# Mutations in a minibinder for a phosphatidylglycerol lysyltransferase C-terminal domain-containing protein

The target is a phosphatidylglycerol lysyltransferase C-terminal domain-containing protein from the Parcubacteria group.

Target sequence: MVDMISWNPDLPGRHFKELRNALSKFNREHQVKVIPTSELDKKDLHDVVDRWFVSRDKDGIVVLPGRYHNMINNNFGGTESSRVMLVDDKSVGFNAGWETPNNSSEWSASIGIHDYSVHDLGVALMYEDLVWIKNAGYKTCDLEGSDPQALRFKTQFFNEFKTYKTYTFYVK

Starting minibinder sequence: HFVFRVNVHGPLGPVVDSQDIEVPDSEVPNEAAGHRIARRLAIEVAAEVRAAAVASGALSEAEARKLRKVTVRVRKEN

Predicted starting complex, target first:
């Protein structure tokens, strides 16, 4: 859980120097566009999922691409925003989420996948999501559950964040 | 008091219901008690969401049974 009111998209100070440098370099070396997923052919979105899966499988990380393929086929139904990033005119990643049910000031940042072959794309994609969330006027953002590596990646964007005990159940 | 946020997830991933349930400090003396309450609330809220979806005609009983994933986040609030 992070405070979006206080989050500064300029990433000020020494703590964020490497992050600022990575983002600045990424935007100099690439032509970056962000458009709604509805404006891109579904085939191109499925291709992002396929490239993501290939990279995760190559690294021995078990993932379930069918969820994302189904989401694309359902036109991202249930999300309040879904956005695809194009790098040099190629779709490479997408973010999606929703307003937390019964809490209209909070965003649930649930979906972020990308082509791991593009250097620093994960950083660029997460930055895009945070900027969008802040500009949309949300006060808080739930980054959802994370393994320790994903948590370390997310924390590089913040000076402070709160973690909560989260339980997952599969009800019969 | 504590706040237990119960999120029921749809079969495609997006959360379809989110409820904040307040629980007195005396009922949550330790993590094991918190886990038991979270499990109970997950079962109860999922049953409510399934029943409401079937009653409204939004889902069949078979479709409602696919609402299986529930996450519960616990925070302390003063």
């Amino acid at each position: 859980m992070v405070d979006m009111i206080s989050w500064n998209p300029d990433l000020p100070g020494r703590h964020f120097k490497e992050l600022r440098n990575a983002l600045s370099k990424f935007n100099r070396e690439h032509q970056v566009k962000v458009i709604p997923t509805s404006e891109l052919d579904k085939k191109d979105l499925h291709d992002v999922v396929d490239r993501w899966f290939v990279s995760r499988d190559k690294d021995g990380i078990v993932v379930l691409p069918g969820r994302y393929h189904n989401m694309i086929n359902n036109n991202f139904g249930g999300t309040e925003s879904s956005r695809v990033m194009l790098v040099d005119d190629k779709s490479v990643g997408f973010n999606a989420g929703w307003e937390t049910p019964n809490n209209s000031s909070e965003w649930s940042a649930s979906i972020g996948i990308h082509d791991y072959s593009v250097h620093d794309l994960g950083v660029a994609l997460m930055y895009e999501d945070l900027v969008w969330i802040k500009n949309a006027g949300y006060k808080t953002c739930d980054l959802e559950g994370s393994d320790p590596q994903a948590l370390r990646f997310k924390t590089q964007f913040f000076n402070e964040f709160k973690t909560y005990k989260t339980y997952t159940f599969y009800v019969k | 008091h504590f706040v237990f946020r119960v999120n029921v997830h749809g079969p495609l991933g997006p959360v379809v219901d989110s409820q904040d349930i307040e629980v007195p400090d005396s009922e949550v003396p330790n993590e094991a008690a918190g886990h038991r309450i979270a499990r109970r609330l997950a079962i109860e809220v999922a049953a409510e969401v399934r029943a409401a979806a079937v009653a409204s005609g939004a889902l069949s009983e078979a479709e409602a049974r696919k609402l299986r994933k529930v996450t519960v986040r616990v925070r302390k609030e003063n």

All structures and binding effects here are model predictions, and experiments might show something different.

## Design 1: A46L

Binder A46, in the first helix, packs against target V171. With A46L, predicted binding stays level, and the starting design remains the running best. Leucine keeps the contact, and binder I43 now rests on V171 too. Alanine appears to be enough here, since more nonpolar bulk earns nothing.

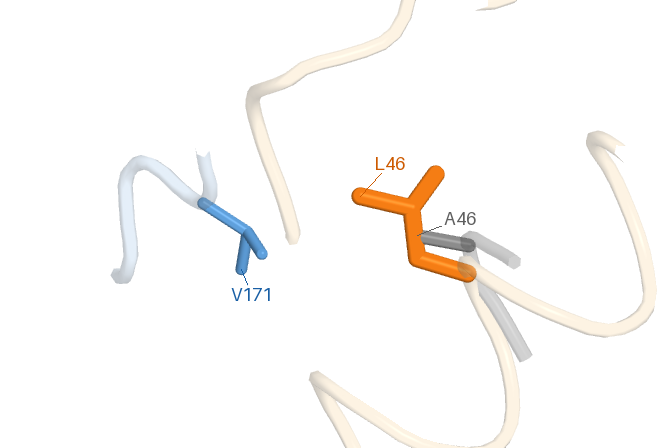
A46L beside target V171, with the old side chain in gray, the new one in orange and target residues in blue. These views use one predicted model apiece and draw its polar contacts as dashes; a bond that most other predictions lack is treated as absent in the text.

## Design 2: I43L

Binder I43, a turn earlier in the same helix, only grazes target V171. Introducing I43L conserves the predicted affinity, so it is not kept. Leucine does pack against V171, but as with A46L, fuller coverage of this valine seems to be worth little.

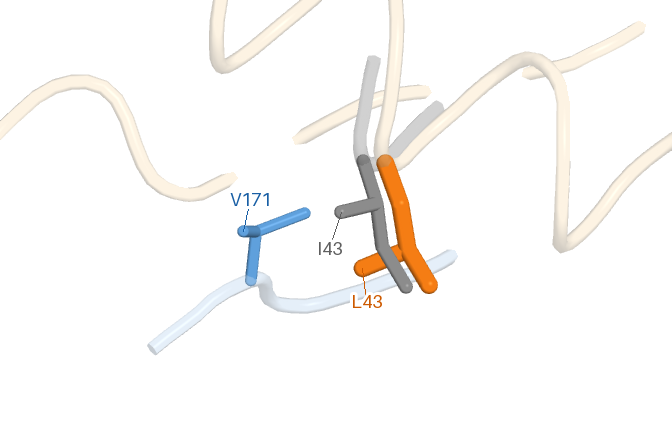
I43L beside target V171.

## Design 3: S18F

Binder S18, on the second strand, lies against target P101 and makes a backbone hydrogen bond to N102. With S18F, modelled binding comes out about equal to the running best, which stands. The ring packs on both target residues, but the hydrogen bond is gone. Binder A46 also leaves target V171, and binder R50 loses its bond to that residue's backbone. Gains and losses may cancel.

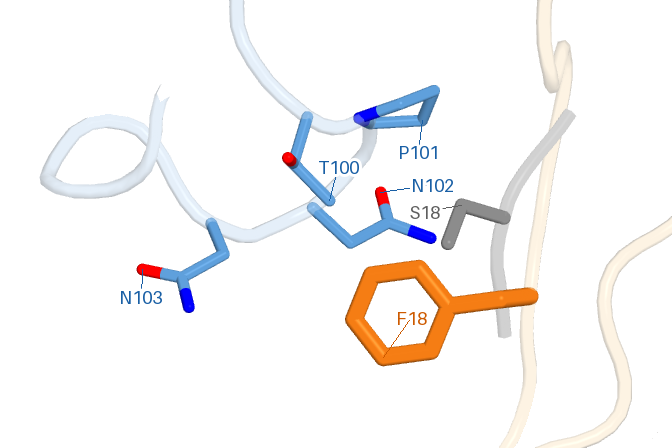
S18F with target T100, P101, N102 and N103.

## Design 4: R68K

Binder R68, in the loop before the third strand, pairs its backbone with that of target V171 and makes a further hydrogen bond to the same backbone. Given R68K, computed binding holds steady, and arginine stays. Lysine retains only the backbone pairing, which suggests that the additional bond is dispensable.

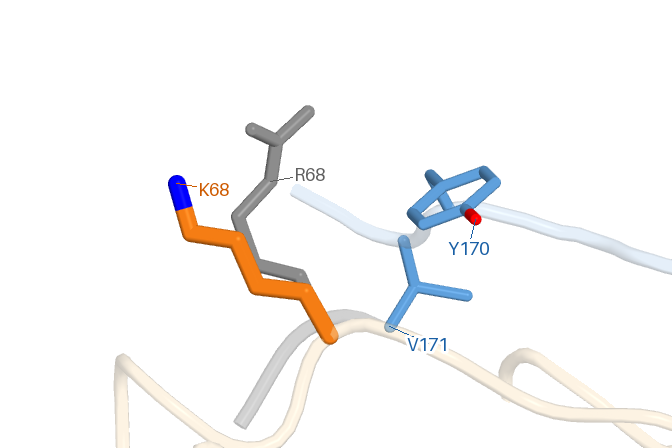
R68K with target Y170 and V171.

## Design 5: Q19T

Binder Q19, on the second strand, just brushes target N102. Q19T gives an essentially unchanged predicted affinity and is set aside. Threonine has no lasting contact with the target. Elsewhere, binder E31 gains packing on target K165 while binder A46 slips off V171. The glutamine's light touch probably contributes little.

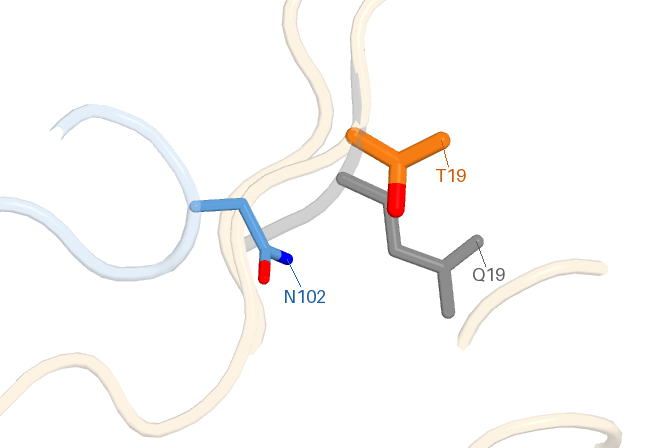
Q19T near target N102.

## Design 6: G10N

Binder G10 sits in the loop after the first strand and has no stable contact with the target. With G10N, predicted binding comes out stronger, and this design becomes the running best. Asparagine makes no stable contact either, so the contacts do not explain the gain. Replacing a flexible glycine might steady the loop, whose later residues do meet the target.

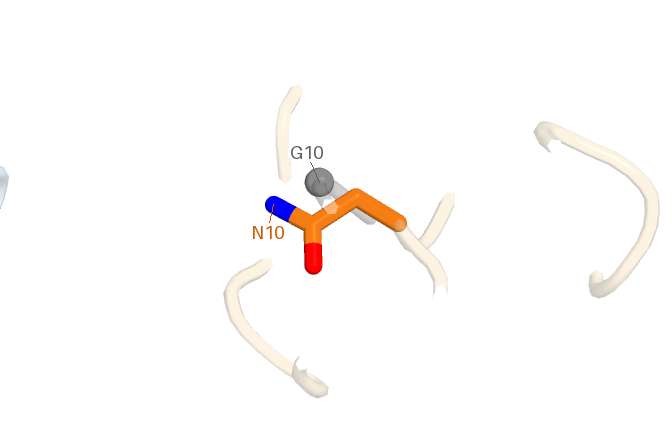
G10N, with no target residue close enough to be drawn.

## Design 7: H1G

Binder H1 begins the first strand and does not engage the target. Modelled binding stays level with H1G, so the running best still carries only G10N. Glycine is equally uninvolved, and this terminal side chain appears to matter little.

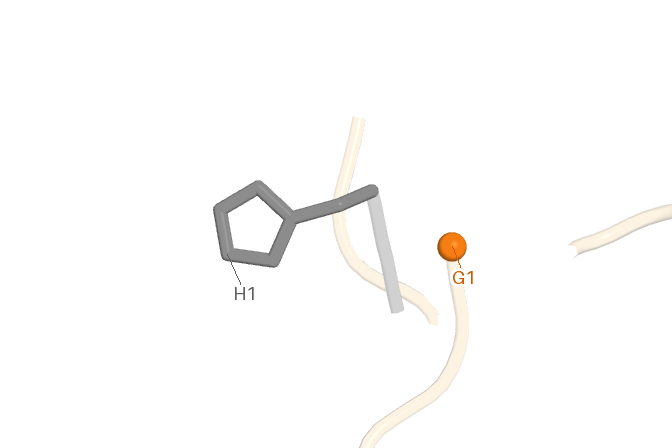
H1G, with no target residue within drawing range.

## Design 8: G34Q

Binder G34, in the first helix, makes only glancing contact with target Y167. Introduced into the binder, G34Q preserves the computed affinity and is not carried forward. Glutamine both packs on Y167 and hydrogen bonds to it. The cost of ordering a flexible polar side chain and stripping away its water may offset these contacts.

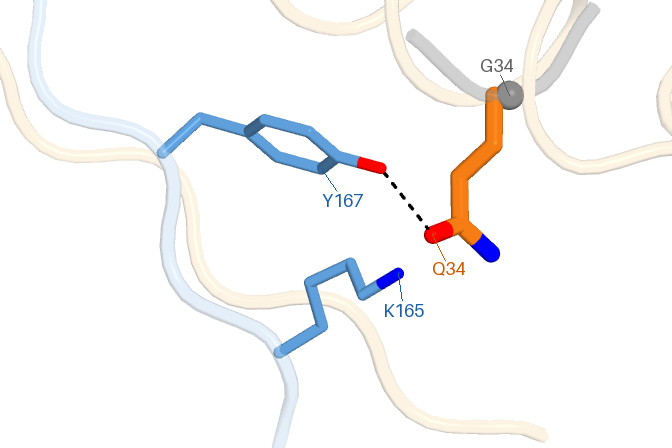
G34Q with target K165 and Y167.

## Design 9: D17W

In the running best, binder D17 on the second strand hydrogen bonds to target N102. With D17W, predicted binding comes out weaker, so aspartate stays. Tryptophan packs on N102 but makes no hydrogen bond to it. The polar asparagine is probably better served by a small hydrogen-bonding partner than by a large ring.

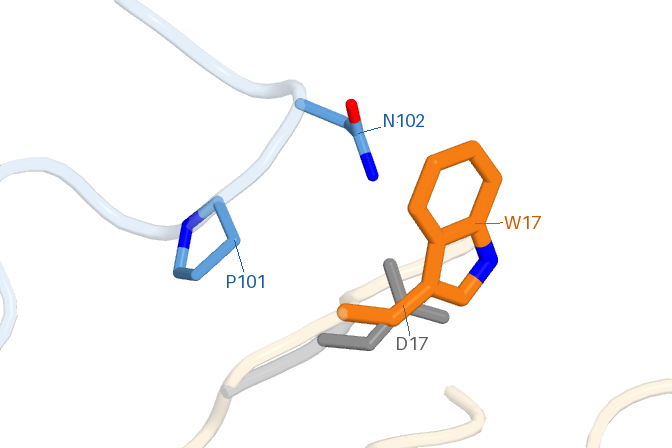
D17W with target P101 and N102.

## Design 10: R5K

Binder R5, on the first strand, forms a salt bridge with target E106. Given R5K, binding is predicted to stay level, and the running best is unchanged. Lysine bridges to both E106 and D142 on the target. Either positive side chain seems to suit this acidic patch, with no evident reward for reaching D142.

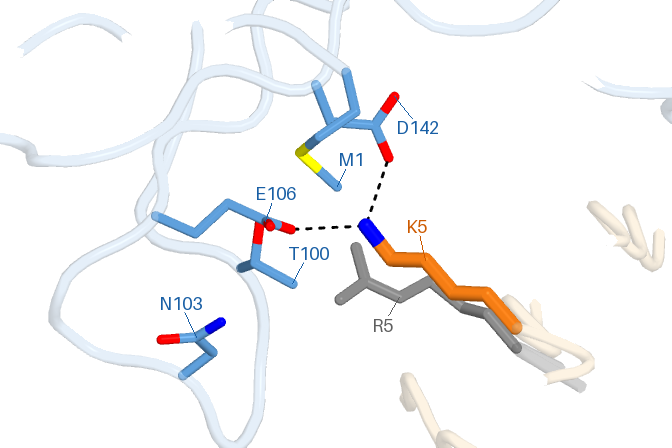
R5K with target M1, T100, N103, E106 and D142.

## Design 11: V15T

Binder V15, in the same loop as N10, packs on target P101 in the running best. V15T improves the predicted affinity and joins G10N in a new running best. Threonine packs on target W98 as well as P101, recovering a contact that valine had in the starting design. It keeps valine's branched shape but swaps a methyl for a hydroxyl, which may fit better beside the partly polar indole of W98.

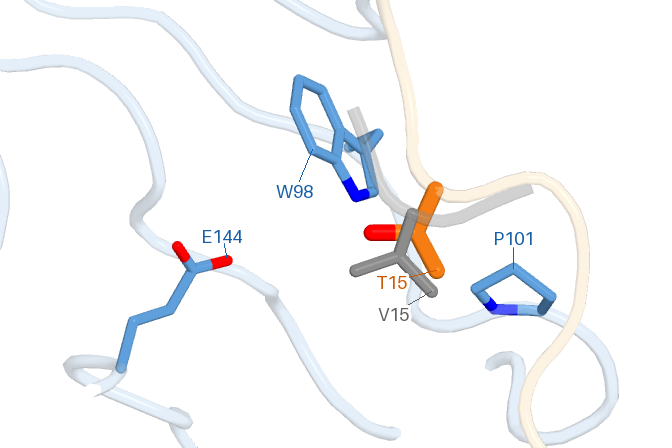
V15T with target W98, P101 and E144.

## Design 12: A42I

Binder A42, in the first helix, packs against target F169. With A42I, modelled binding comes out weaker than for the running best, and alanine is retained. Isoleucine still touches F169, but binder A38 and V72 both lose their hold on the ring. New contacts from binder R5, A46 and R73 to target D142, V171 and T166, respectively, do not compensate. The larger, branched side chain probably crowds a snug site and displaces F169 from its other partners.

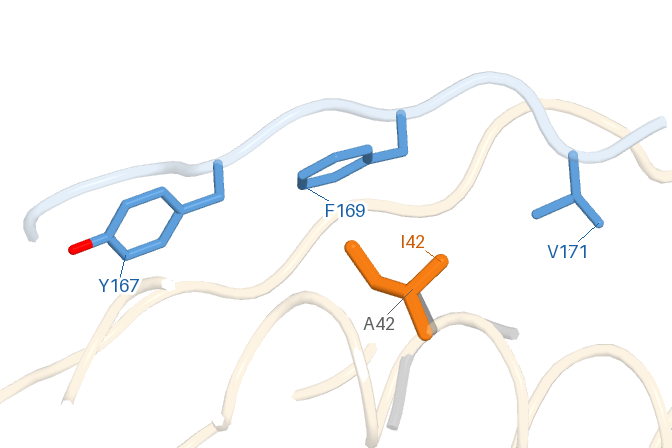
A42I with target Y167, F169 and V171.

## Design 13: E31D

Binder E31, early in the first helix, packs on target K165 and forms a salt bridge with it. Computed binding is steady with E31D, which is not adopted. The shorter aspartate keeps the salt bridge and gives up the packing, so that packing appears to count for little.

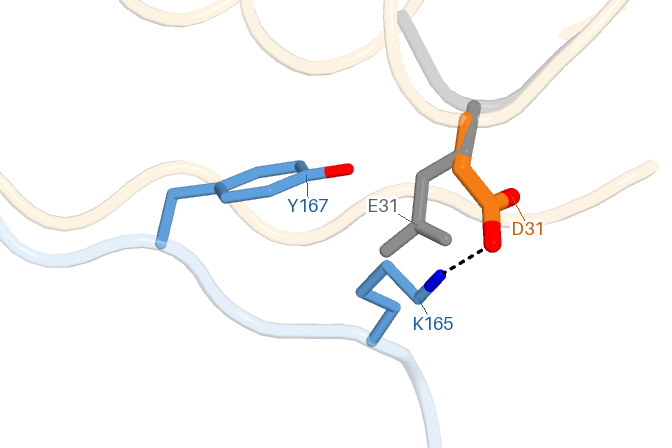
E31D with target K165 and Y167.

## Design 14: E31P

E31P replaces the same binder glutamate, target K165's salt-bridge partner, with an uncharged ring. The predicted affinity is conserved, and glutamate stays. Proline loses K165 and only skims target Y167, while binder A46 and R50 regain contact with target V171. Either the salt bridge is worth little or those gains mask its loss. Proline is also often tolerated near the start of a helix.

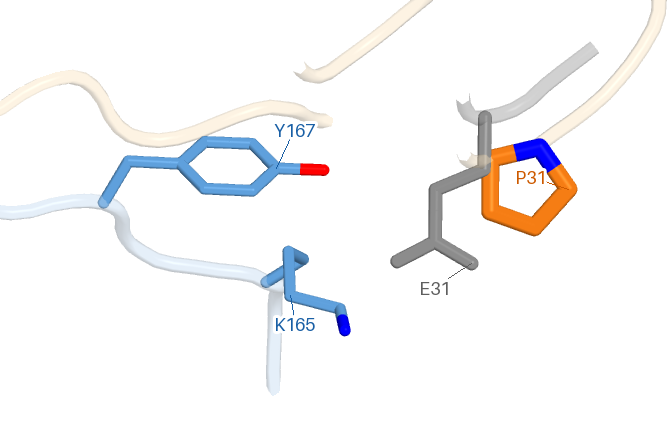
E31P with target K165 and Y167.

## Design 15: P14D

Binder P14, next to T15 in the loop, packs on target G78 and W98. With P14D, predicted binding comes out weaker, and the running best stands. Aspartate still meets W98 but loses G78, and a new salt bridge from binder R5 to target D142 does not make up for it. A charged group is probably costly to bury against a glycine and an aromatic ring, with no opposite charge to pair with.

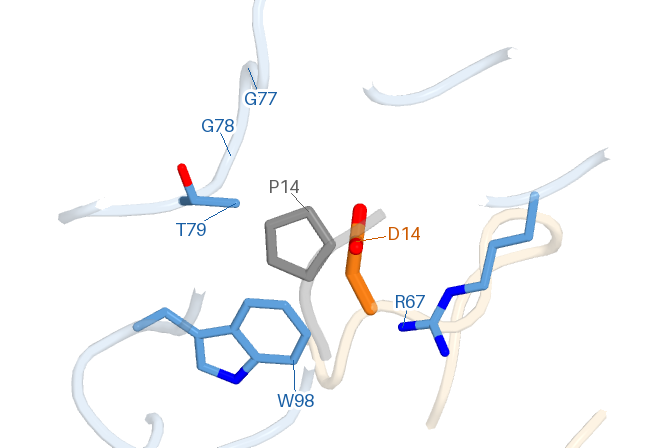
P14D with target R67, G77, G78, T79 and W98.

## Design 16: R5T

R5T puts a short, neutral side chain in place of the binder arginine that bridges to target E106. Modelled binding drops, so arginine is kept. Threonine makes no sustained contact with the target. Since lysine is tolerated here, the likely requirement is a positive charge on a side chain long enough to reach the acidic patch.

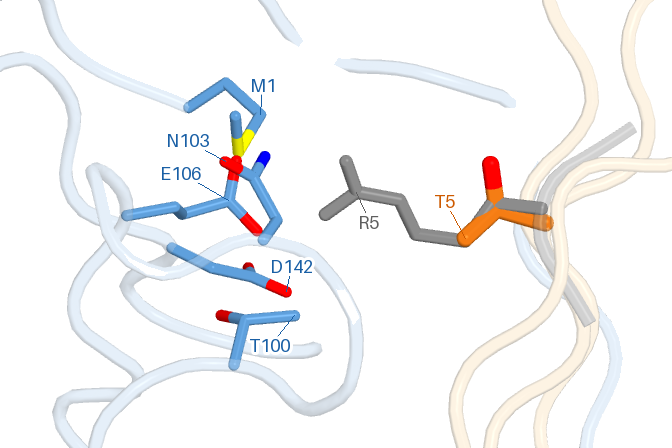
R5T with target M1, T100, N103, E106 and D142.

## Design 17: P14I

P14I replaces the binder proline that rests on target G78 and W98 with a branched, nonpolar side chain. The predicted affinity is greatly improved, and this design becomes the running best. Isoleucine packs on the same target residues. Binder L12 gains a backbone hydrogen bond to target R67, and binder R50 regains its bond to the backbone of target V171.

Isoleucine may fill the site better while letting the loop settle into a new position. Aspartate also removes proline's backbone constraint yet fares worse, so the nonpolar side chain probably matters.

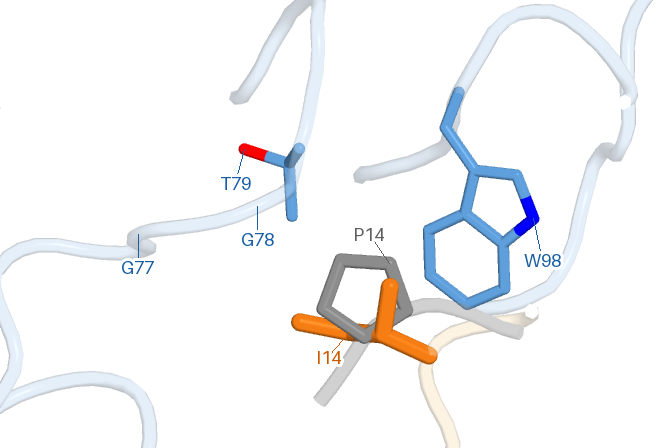
P14I with target G77, G78, T79 and W98.

## The resulting binder

The best design overall carries G10N, P14I and V15T, all in one loop. Its predicted binding is far stronger than that of the starting design, and its interface is modelled with confidence. In this complex, binder T15 also hydrogen bonds to target W98.

Final sequence: HFVFRVNVHNPLGITVDSQDIEVPDSEVPNEAAGHRIARRLAIEVAAEVRAAAVASGALSEAEARKLRKVTVRVRKEN

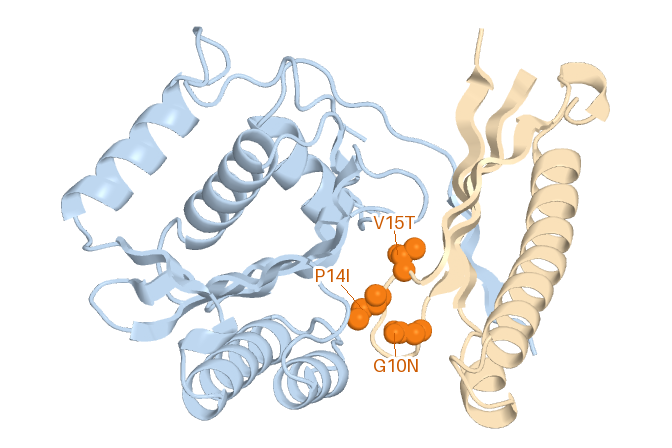
The whole final complex, with the target in pale blue, the binder in pale orange and the side chains that differ from the start as orange spheres.

## What the predictions favor against this target

The modelled interface rests on backbone pairing, with binder R68, V70, V72 and V74 bonded to target V171, F169, Y167 and K165, respectively. Binder H35, A38, R39 and A42 cover the target's Y167 and F169 rings, and binder R73 bridges to target D142. Most of these positions are not varied, so their importance is inferred from the structure. At binder position 42, the predictions favor small alanine over bulky isoleucine.

The predicted gains come from the binder loop facing target G78, W98 and P101. They favor nonpolar isoleucine at position 14 and small, hydroxyl-bearing threonine at 15. Asparagine is preferred to glycine at 10, though it makes no steady contact. Nearby, the predictions favor a long, positive side chain at binder position 5 for target E106, and a hydrogen-bonding aspartate at 17 for target N102.

The changes to avoid, by these predictions, are a negative charge at binder position 14, a short neutral residue at 5, a large aromatic at 17 and crowding at 42. Extra contacts from binder positions 34 and 43, or extra bulk at 18 and 46, bring no predicted benefit, and position 31 tolerates even the loss of its charge.